Mutating a nanobody against ribosomal protein bS20

A methionine lies at the middle of a helical surface on the small ribosomal subunit protein bS20 from Chloroflexota, with other hydrophobic side chains beside it and charged ones around the rim. This surface is the target of a nanobody of 120 residues. Every structure here is computed, and every outcome comes from comparing predictions, with nothing measured.

Target sequence: MANTPSAKKRIRGTERKTARNKMRRSKLRTAVRGAREALAQTAPDAAHKAVMEAISHLDKAAGKRVIHRKNAARRKGRLMKQLSALENKK

Starting nanobody: QVQLQESGGGLVQPGGSLRLSCAASGSGIYIKEAGWYRQTPGNQRELVATIDYHGSTKYADSLKGRFTISRENAENTVYLQMNSLKPEDTAIYYCKYTLIQRSGSDEDYWGQGTQVTVSS

Backbone model:
Amino acid sequence: MANTPSAKKRIRGTERKTARNKMRRSKLRTAVRGAREALAQTAPDAAHKAVMEAISHLDKAAGKRVIHRKNAARRKGRLMKQLSALENKK
Amino acid sequence: QVQLQESGGGLVQPGGSLRLSCAASGSGIYIKEAGWYRQTPGNQRELVATIDYHGSTKYADSLKGRFTISRENAENTVYLQMNSLKPEDTAIYYCKYTLIQRSGSDEDYWGQGTQVTVSS
């Protein structure tokens, strides 16, 4: 009976890491969608804020290896191109 | 193109205060993080404080409570309020900006440095 908690502890540790990564992916998807929506509405101040938020989540997800660094870099580049184009239009 | 303008350094007596500022100018500036570093002769630059886009701050452990970093988003300016200054705080203070380029990559920009001298 003495070491049954050891095995349960290892399983719980894996479940917590899986849940945390799922949360990080969900927050990332929400932030990127928000940035795309703000860019589509042609509201430069809102788009600026939303894109910077998405960039922060992309960097965190890549740093925690939740997504591949190439994936993060590609998505950041696309968002920054769109933001730059929007702000240059006036 | 990005230009940094540092100001606020100088000579101050122990126990005094100084406020450093560093303004970033240029079109299309996207600031990920800004901060202050300092350097004494013969030593590497050491972190003093950073502030990210969300306003989250980080300080060197030895400076907690005496120095405060803040920023003004409308003017792309970061400030370092230095209180209770000691002779040990004498150094060249450098501002640093990490900007997000149009490519999506990060790039660091450094100020020229401003001298802070704490002496009687």
């Amino acid at each position: 009976m003495a070491n049954t908690p050891s095995a349960k502890k290892r399983i719980r540790g894996t479940e917590r890491k899986t849940a945390r990564n799922k949360m990080r992916r969900s927050k990332l998807r929400t932030a990127v969608r928000g940035a795309r929506e703000a860019l589509a509405q042609t509201a430069p101040d809102a788009a600026h804020k939303a894109v910077m938020e998405a960039i922060s989540h992309l960097d965190k997800a890549a740093g925690k290896r939740v997504i591949h660094r190439k994936n993060a870099a590609r998505r950041k580049g696309r968002l920054m191109k769109q933001l730059s184009a929007l702000e240059n239009k006036k | 193109q990005v230009q940094l303008q540092e100001s606020g350094g100088g000579l101050v007596q122990p126990g005094g205060s100084l406020r450093l500022s560093c303004a970033a100018s240029g079109s299309g500036i996207y600031i990920k993080e800004a901060g202050w570093y300092r350097q004494t002769p013969g030593n590497q630059r050491e972190l003093v404080a950073t502030i990210d886009y969300h306003g989250s701050t980080k300080y060197a452990d030895s400076l907690k409570g005496r120095f405060t970093i803040s920023r003004e988003n409308a003017e792309n300016t970061v400030y370092l309020q230095m209180n209770s200054l000691k002779p040990e705080d004498t150094a060249i203070y450098y501002c640093k900006y990490t900007l997000i380029q149009r490519s999506g990559s990060d790039e660091d920009y450094w100020g020229q440095g401003t001298q802070v001298t704490v002496s009687s």

Residues are numbered sequentially along each chain, without an antibody numbering scheme. The central methionine is the target's Met80. In the starting model it is touched by the binder's Tyr30, from the CDR1 loop, and Ile100, from CDR3. The binder's Lys32 forms a salt bridge with target Asp59, and its Arg102 rests on target Ser84. In CDR2, Tyr53 lies against target Met52, and His54 hydrogen bonds to target Glu53.

All mutations are in the binder. Each mutant is made from the running best, initially the starting nanobody, and is compared with it.

1. Tyr53 to Trp. Predicted affinity is about the same as that of the running best. Tyrosine lies against target Met52, and the larger indole keeps that contact while also reaching target Glu53. This CDR2 position evidently has room for a bigger aromatic ring, but the added surface brings no clear benefit. The mutation is not kept.

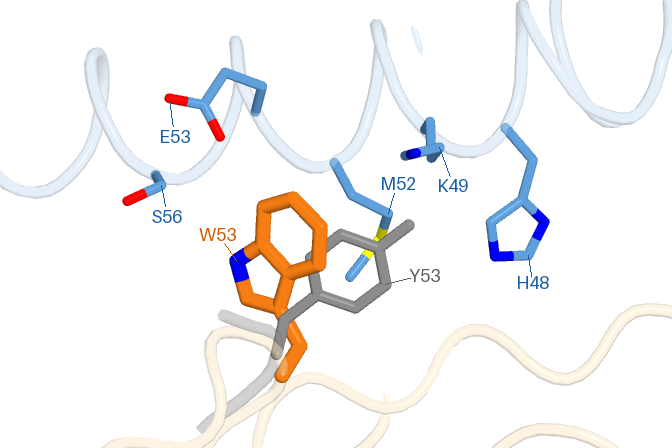
Tyr53 to Trp beside target His48, Lys49, Met52 and Glu53, with the old side chain in gray, the new one in orange and the target's residues in blue. Throughout, dashed lines are the polar contacts of just the one model drawn; the text counts only contacts that most of the models share.

2. Ile29 to Asn and Tyr30 to Glu. This mutant is predicted to be much the weaker binder. Ile29 only grazes target His48, whereas Tyr30 fits against target His48, Met80, Leu83 and Glu87 and hydrogen bonds to that glutamate. The mutant cannot be placed reliably on the target. A likely cause is that Glu30 replaces a broad ring with a negative charge, close to hydrophobic side chains and another acid, although Asn29 may contribute.

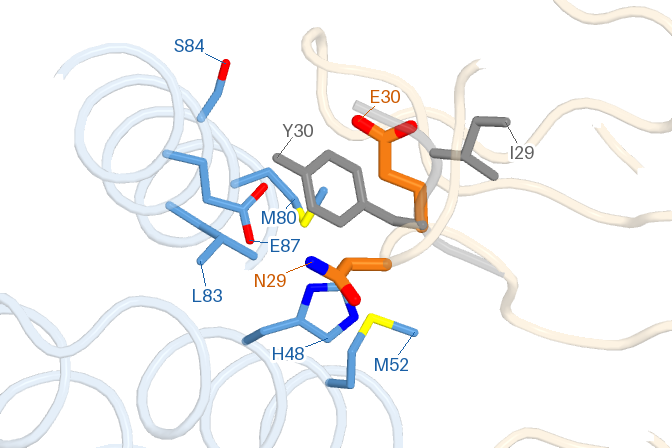
Tyr30 to Glu and Ile29 to Asn, laid onto the earlier design's pose near target His48, Met80, Leu83 and Glu87.

3. Ile100 to Phe. The expectation is that this mutation greatly weakens binding. Isoleucine nestles among target Met52, Ile55 and Met80, and with phenylalanine the model finds no dependable arrangement. Both side chains are hydrophobic, so the difficulty is probably one of shape: a long, rigid ring may not fit a space that suits a compact, branched group.

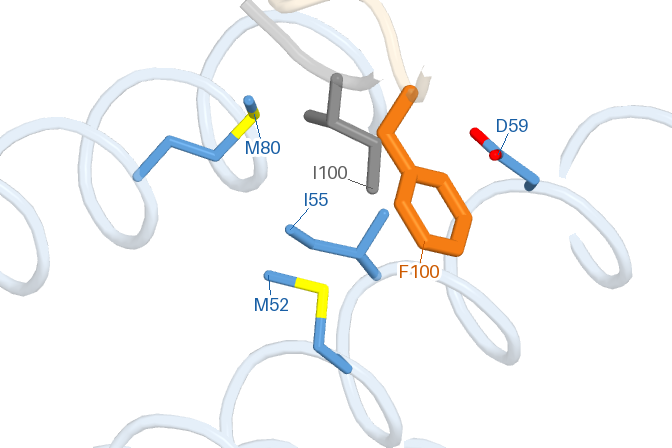
Ile100 to Phe, shown with target Met52, Ile55, Asp59 and Met80.

4. Tyr53 to His and Arg102 to Ala. The modelled grip on the target is looser than before. Tyr53 had covered target Met52 and Arg102 had leaned on target Ser84, but the mutant's position is too uncertain to assign new contacts. Histidine is smaller and more polar than tyrosine, and alanine has little reach, so surface may be lost at both sites. Their shares cannot be separated.

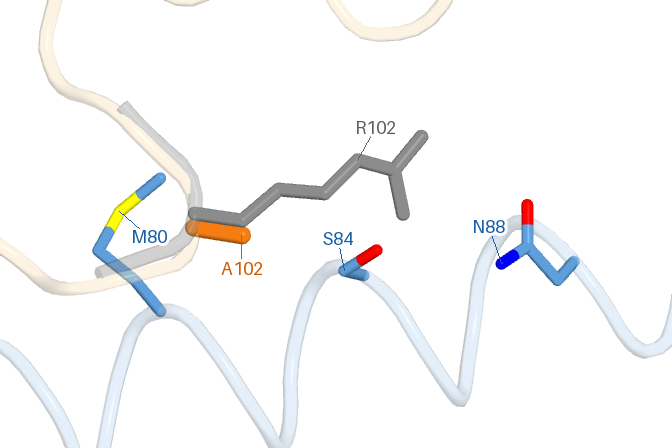
Arg102 to Ala, shown with target Met80, Ser84 and Asn88.

5. Ser103 to Thr and Gly104 to Leu. The prediction makes this a worse binder than the running best. In this stretch of CDR3, Ser103 brushes target Gly77, and Gly104 skims target Lys76, Gly77 and Met80. No trustworthy pose emerges after the change. Glycine lets a loop approach a helix closely and adopt unusual backbone angles, and leucine could interfere with either, though the threonine is not excluded as a cause.

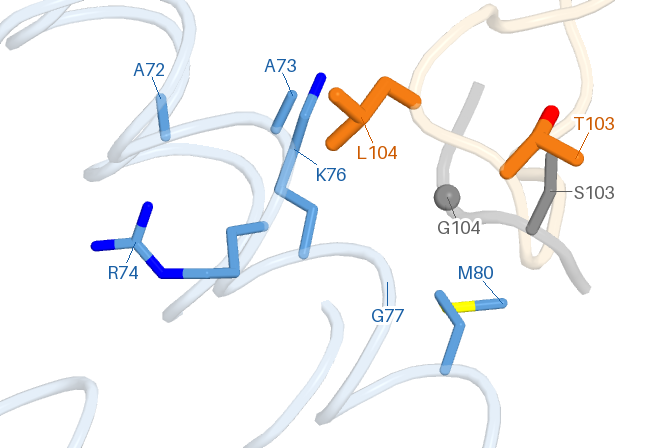
Gly104 to Leu and Ser103 to Thr, laid onto the earlier design's pose near target Ala73, Lys76, Gly77 and Met80.

6. Ile100 to Val and Ser103 to Gly. Computed affinity is essentially retained. The shorter valine still meets target Met80 but no longer packs against target Met52 or Ile55. Gly103 lightly touches target Ala73 as well as Gly77, and the backbone of binder Gly104 gains a hydrogen bond to target Lys76. The lost packing and the new bond may offset each other. The starting nanobody remains the running best.

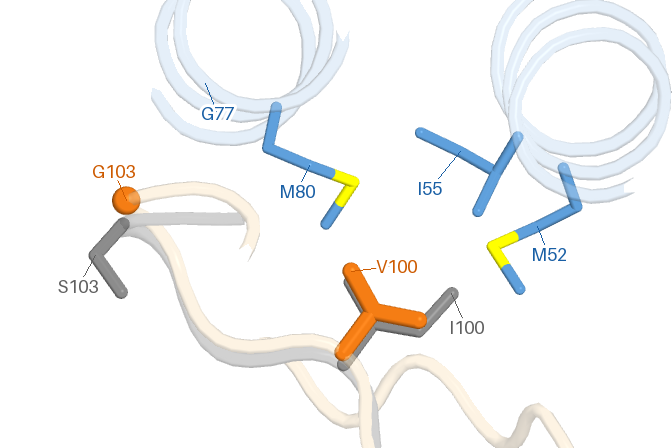
Ile100 to Val and Ser103 to Gly, shown with target Met52, Ile55, Gly77 and Met80.

7. Tyr30 to Leu and Arg102 to His. The mutant is expected to bind far more weakly. It has no well-defined pose to replace the one in which Tyr30 spans target His48, Met80, Leu83 and Glu87 and Arg102 meets target Ser84. Leucine is hydrophobic, but it has neither the flat face of tyrosine nor a group that can bond to target Glu87. That is a plausible explanation, with the effect of His102 unresolved.

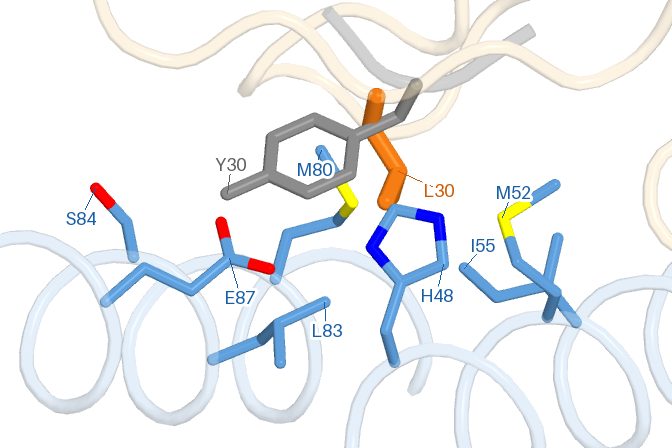
Tyr30 to Leu, shown with target His48, Met80, Leu83 and Glu87.

8. Tyr30 to Gly and Ile31 to Leu. These mutations are likely, on the prediction, to weaken binding severely. Ile31 makes only glancing contact with target Met52, and leucine is a conservative substitute. Glycine, however, removes the whole side chain that lay on target Met80 and its neighbours. The model cannot settle on a placement, and the missing ring is the more probable reason.

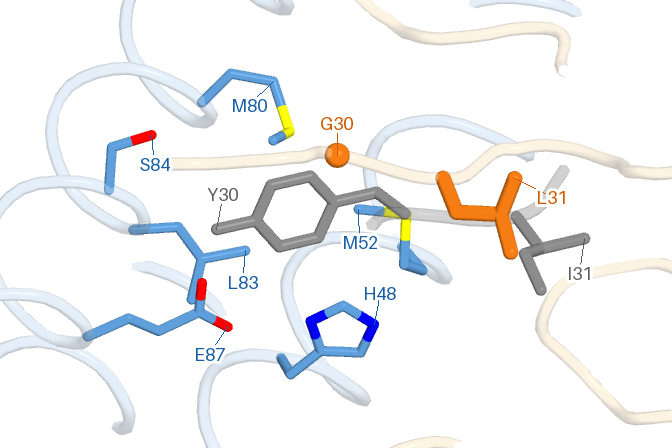
Tyr30 to Gly and Ile31 to Leu, shown with target His48, Met52, Met80, Leu83 and Glu87.

9. Tyr53 to Leu and Ile100 to Phe. The predicted hold on the target is looser than before. Both original residues touch target Met52, and Ile100 also meets target Ile55 and Met80, while the mutant's contacts remain uncertain. Phe100 was unfavorable alone in mutant 3 and could account for the decline. The loss is milder here, for reasons the contacts do not reveal, so little can be concluded about Leu53.

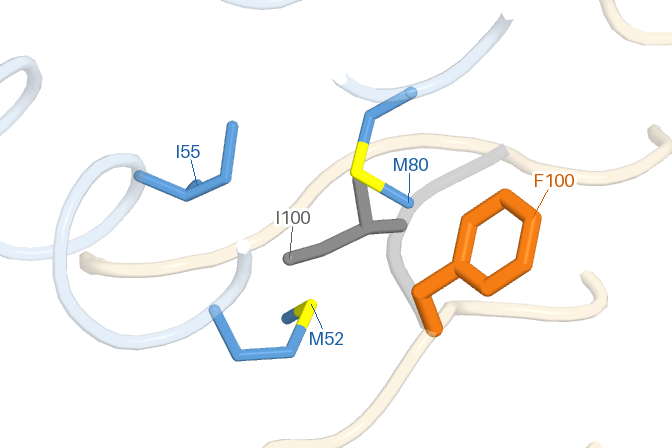
Ile100 to Phe, shown with target Met52, Ile55 and Met80.

10. Tyr30 to Thr and Gly104 to Ile. In the model, this is a far worse binder than the running best, with no reliable pose. Threonine has a hydroxyl but is probably too short to reach target Glu87 or cover target Met80 and Leu83 as tyrosine does. Isoleucine adds bulk where the loop passes target Lys76 and Gly77. Either change could be responsible.

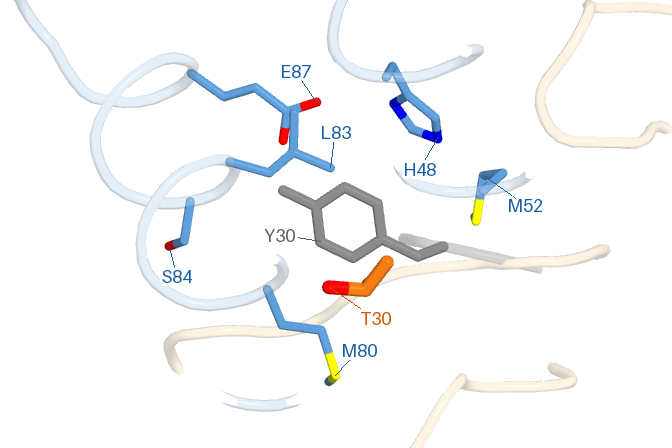
Tyr30 to Thr, shown with target His48, Met80, Leu83 and Glu87.

11. Arg102 to Glu. Predicted affinity stays near that of the running best. Glutamate keeps the packing against target Ser84 and adds a hydrogen bond to it, and the bond from the binder's Gly104 backbone to target Lys76 appears again. Since reversing the charge matters so little, this position does not seem to depend on a positive side chain. The new bonds yield no evident gain, and the mutation is not kept.

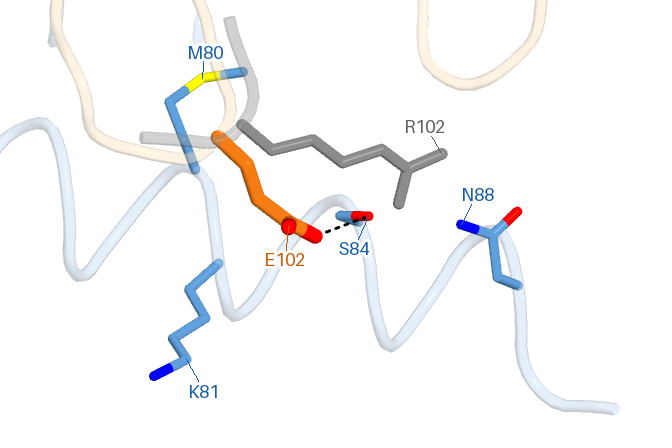
Arg102 to Glu, shown with target Met80, Lys81, Ser84 and Asn88.

12. His54 to Phe. This mutant is predicted to be the stronger binder. Histidine offered a hydrogen bond to target Glu53. Phenylalanine gives that up and lies across target Met52, Glu53 and Ser56, while the neighbouring binder Tyr53 gains contact with target Lys49. An exposed hydrogen bond competes with water and is often worth little, so covering the methionine and the nonpolar parts of its neighbours is plausibly the better exchange. Phe54 is carried forward in the new running best.

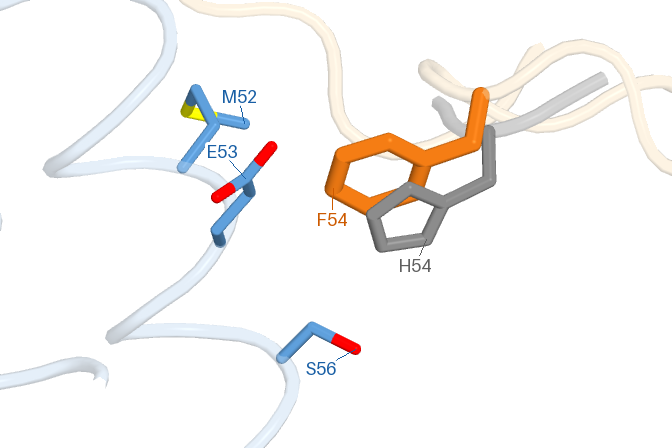
His54 to Phe, shown with target Met52, Glu53 and Ser56.

13. Tyr53 to Asp and Ser103 to Thr. The pair is expected to weaken binding greatly. In the running best, Tyr53 rests on target His48, Lys49 and Met52, and Ser103 just reaches target Gly77. The mutant has no dependable placement. Aspartate might seem a good partner for the lysine, but it is short, costly to shield from water and poor cover for methionine. Thr103 also appeared in mutant 5, which declined too, so it may share the responsibility.

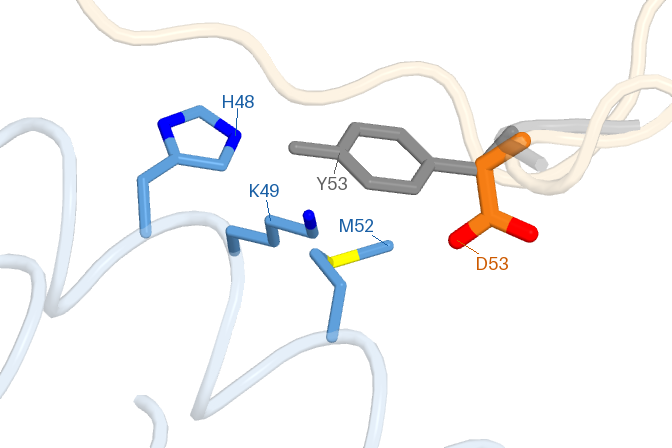
Tyr53 to Asp, laid onto the earlier design's pose near target His48, Lys49 and Met52.

14. Lys32 to Tyr and Ile100 to Val. The computed grip is much looser than before, and the pose becomes uncertain. Lys32 had packed against target Ile55 and paired with target Asp59, despite the like charge of target Lys76 nearby. Tyrosine cannot form that salt bridge, and valine offers less to the hydrophobic cluster around target Met80. Because Val100 was tolerated in mutant 6, suspicion falls on the loss of lysine, although the valine had different companions there.

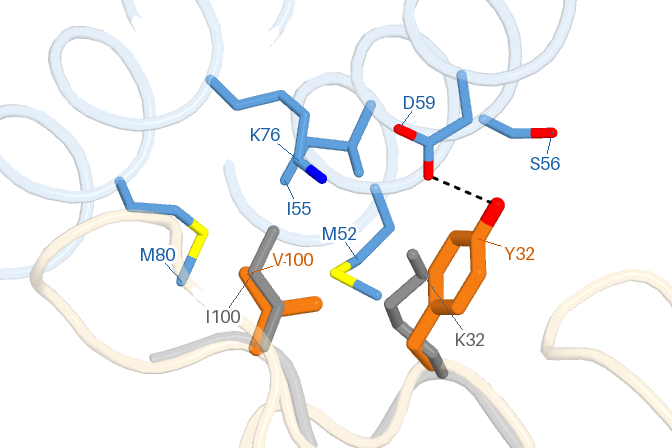
Lys32 to Tyr and Ile100 to Val, shown with target Met52, Ile55, Asp59, Lys76 and Met80.

15. Ser103 to Ile and Gly104 to Leu. The prediction is for a far worse binder than the running best. The original residues pass lightly over the target near Gly77, whereas neither replacement keeps a consistent contact. The nanobody shifts position, losing the packing of its Tyr53 on target Lys49 and a hydrogen bond from its Arg102 to target Ser84. Bulk in this turn apparently disturbs even distant contacts. All three mutants that enlarge Gly104 have declined, though each carries a second mutation.

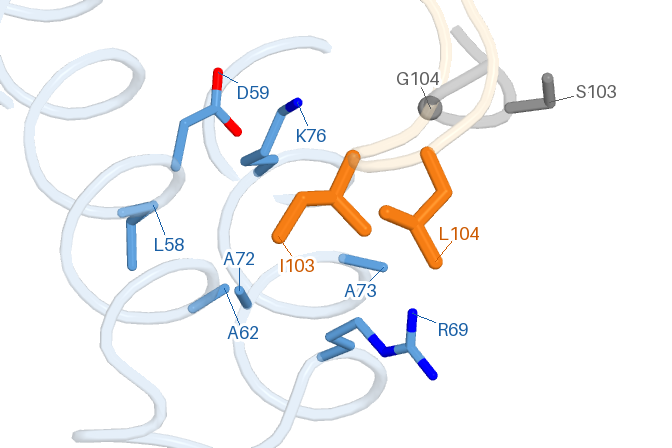
Gly104 to Leu and Ser103 to Ile, with the old binder laid onto the new pose near target Asp59, Arg69, Ala72, Ala73 and Lys76.

16. Tyr53 to Phe and Arg102 to Leu. Predicted affinity improves over the running best. Phe53 keeps the contacts with target His48, Lys49 and Met52, so the hydroxyl seems dispensable. Leu102 loses arginine's hydrogen bond to target Ser84 but still packs there and now reaches target Met80. The binder's Gly104 backbone also bonds to target Lys76. Additional hydrophobic cover on the central methionine is an appealing explanation, although neither mutation is tested alone. Both join the running best.

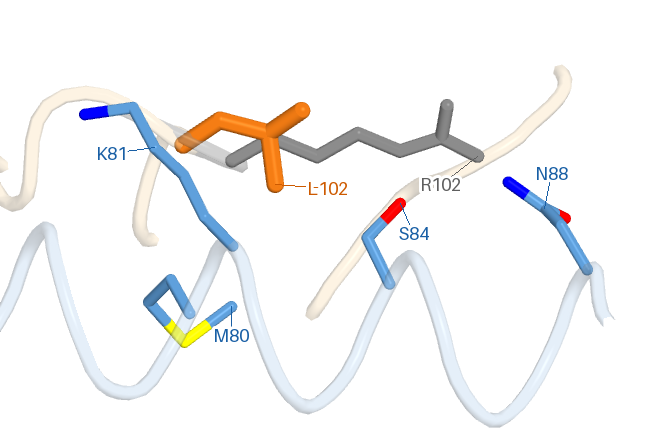
Arg102 to Leu, shown with target Met80, Lys81, Ser84 and Asn88.

17. Ser103 to Asn and Ser105 to Leu. The modelled mutant is the stronger binder. Ser103 grazed target Ala73, Gly77 and Lys81, and asparagine retains only the first two of these touches. Ser105 had no lasting contact, while leucine just reaches target Ala73. Such light contacts do not explain the gain, which might instead come from the shape of the loop. Both mutations are carried forward.

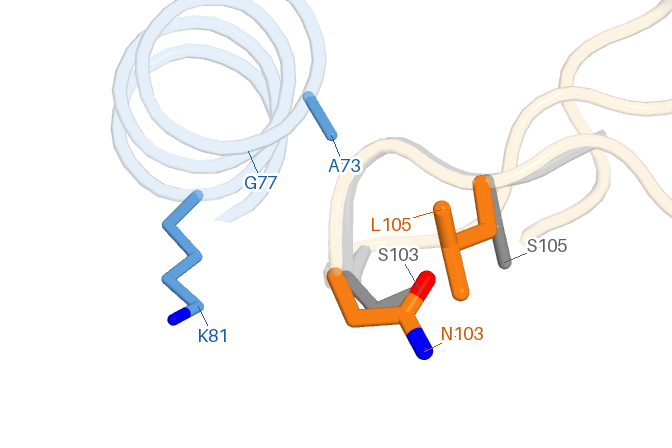
Ser103 to Asn and Ser105 to Leu, shown with target Ala73, Gly77 and Lys81.

18. Tyr30 to Trp and Phe53 to Tyr. Binding is expected to be roughly unchanged. Tryptophan preserves the contact with target Met80 and the hydrogen bond to target Glu87, while its other packing moves from His48, Leu83 and Glu87 to Ser84. Tyr53 touches the same residues as phenylalanine. Elsewhere, binder Leu102 trades packing on target Ser84 for a backbone hydrogen bond to target Lys81, and binder Lys32 leaves target Met52. A large aromatic with a hydrogen bond donor thus appears able to stand in for Tyr30. Neither mutation is kept.

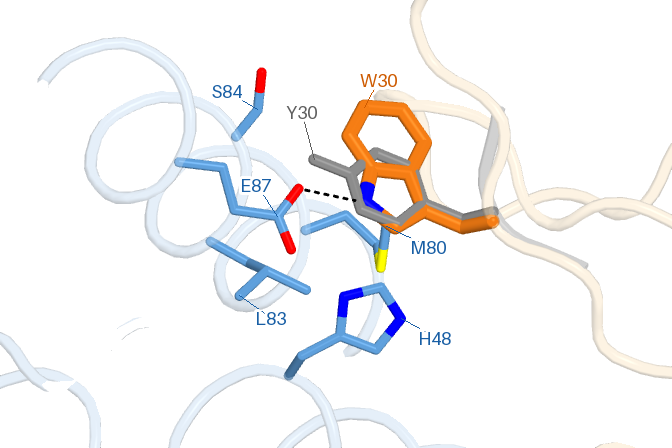
Tyr30 to Trp, shown with target His48, Met80, Leu83, Ser84 and Glu87.

19. Phe53 to Tyr and Ser56 to Thr. The predicted grip is no tighter or looser than before. Either ring at position 53 lies on target His48, Lys49 and Met52, and binder position 56 makes no persistent contact as serine or threonine. Binder Lys32 again loses its packing on target Met52, without evident cost. The indifference to the hydroxyl suggests, without proving, that Leu102 supplied most of the gain in mutant 16. The running best is unchanged.

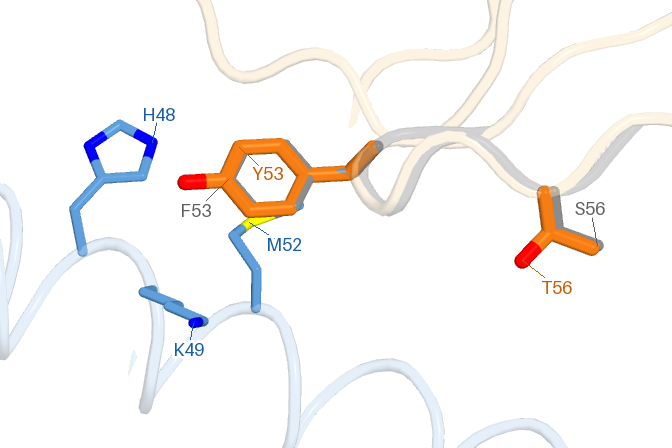
Phe53 to Tyr and Ser56 to Thr in the binder, shown with target His48, Lys49 and Met52.

The best design overall is mutant 17. It differs from the start by Tyr53 to Phe, His54 to Phe, Arg102 to Leu, Ser103 to Asn and Ser105 to Leu. Its interface is modelled with confidence, and it is predicted to bind far better than the starting nanobody.

Final nanobody: QVQLQESGGGLVQPGGSLRLSCAASGSGIYIKEAGWYRQTPGNQRELVATIDFFGSTKYADSLKGRFTISRENAENTVYLQMNSLKPEDTAIYYCKYTLIQLNGLDEDYWGQGTQVTVSS

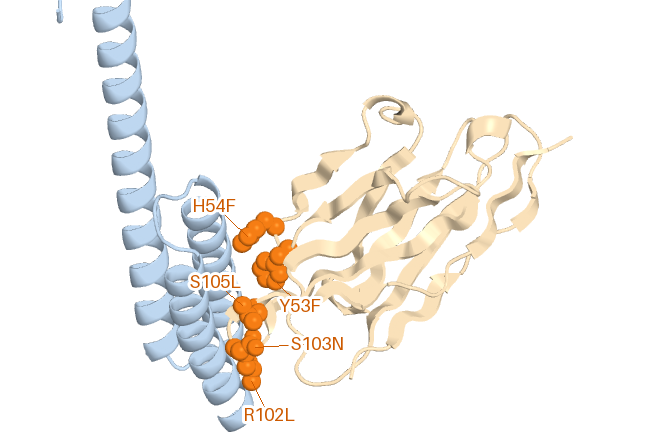
The whole final complex, with the target in pale blue, the binder in pale orange and the side chains that differ from the start as orange spheres.

For this target, the predictions favor hydrophobic cover over its Met52 and Met80, bordered by a few polar links. Binder position 30 suits a large aromatic, tyrosine or tryptophan, that lies on target Met80 and donates a hydrogen bond to target Glu87. Position 100 suits a compact branched side chain such as isoleucine between the methionines, with leucine at 102 extending the cover. An aromatic ring at 53 and phenylalanine at 54 serve the surface around target Met52. Lys32 is best retained for its salt bridge to target Asp59, and Gly104 for a close backbone approach to target Lys76. Asn103 and Leu105 are favored as a pair, for unclear reasons.

The predictions argue against phenylalanine at 100. Less directly, because the evidence comes from paired mutations, they also disfavor nonaromatic residues at 30, small polar or acidic residues at 53, and bulky ones at 104. An added hydrogen bond does not by itself ensure better predicted binding, and the gains that the contacts can explain accompany better packing on the target's methionines.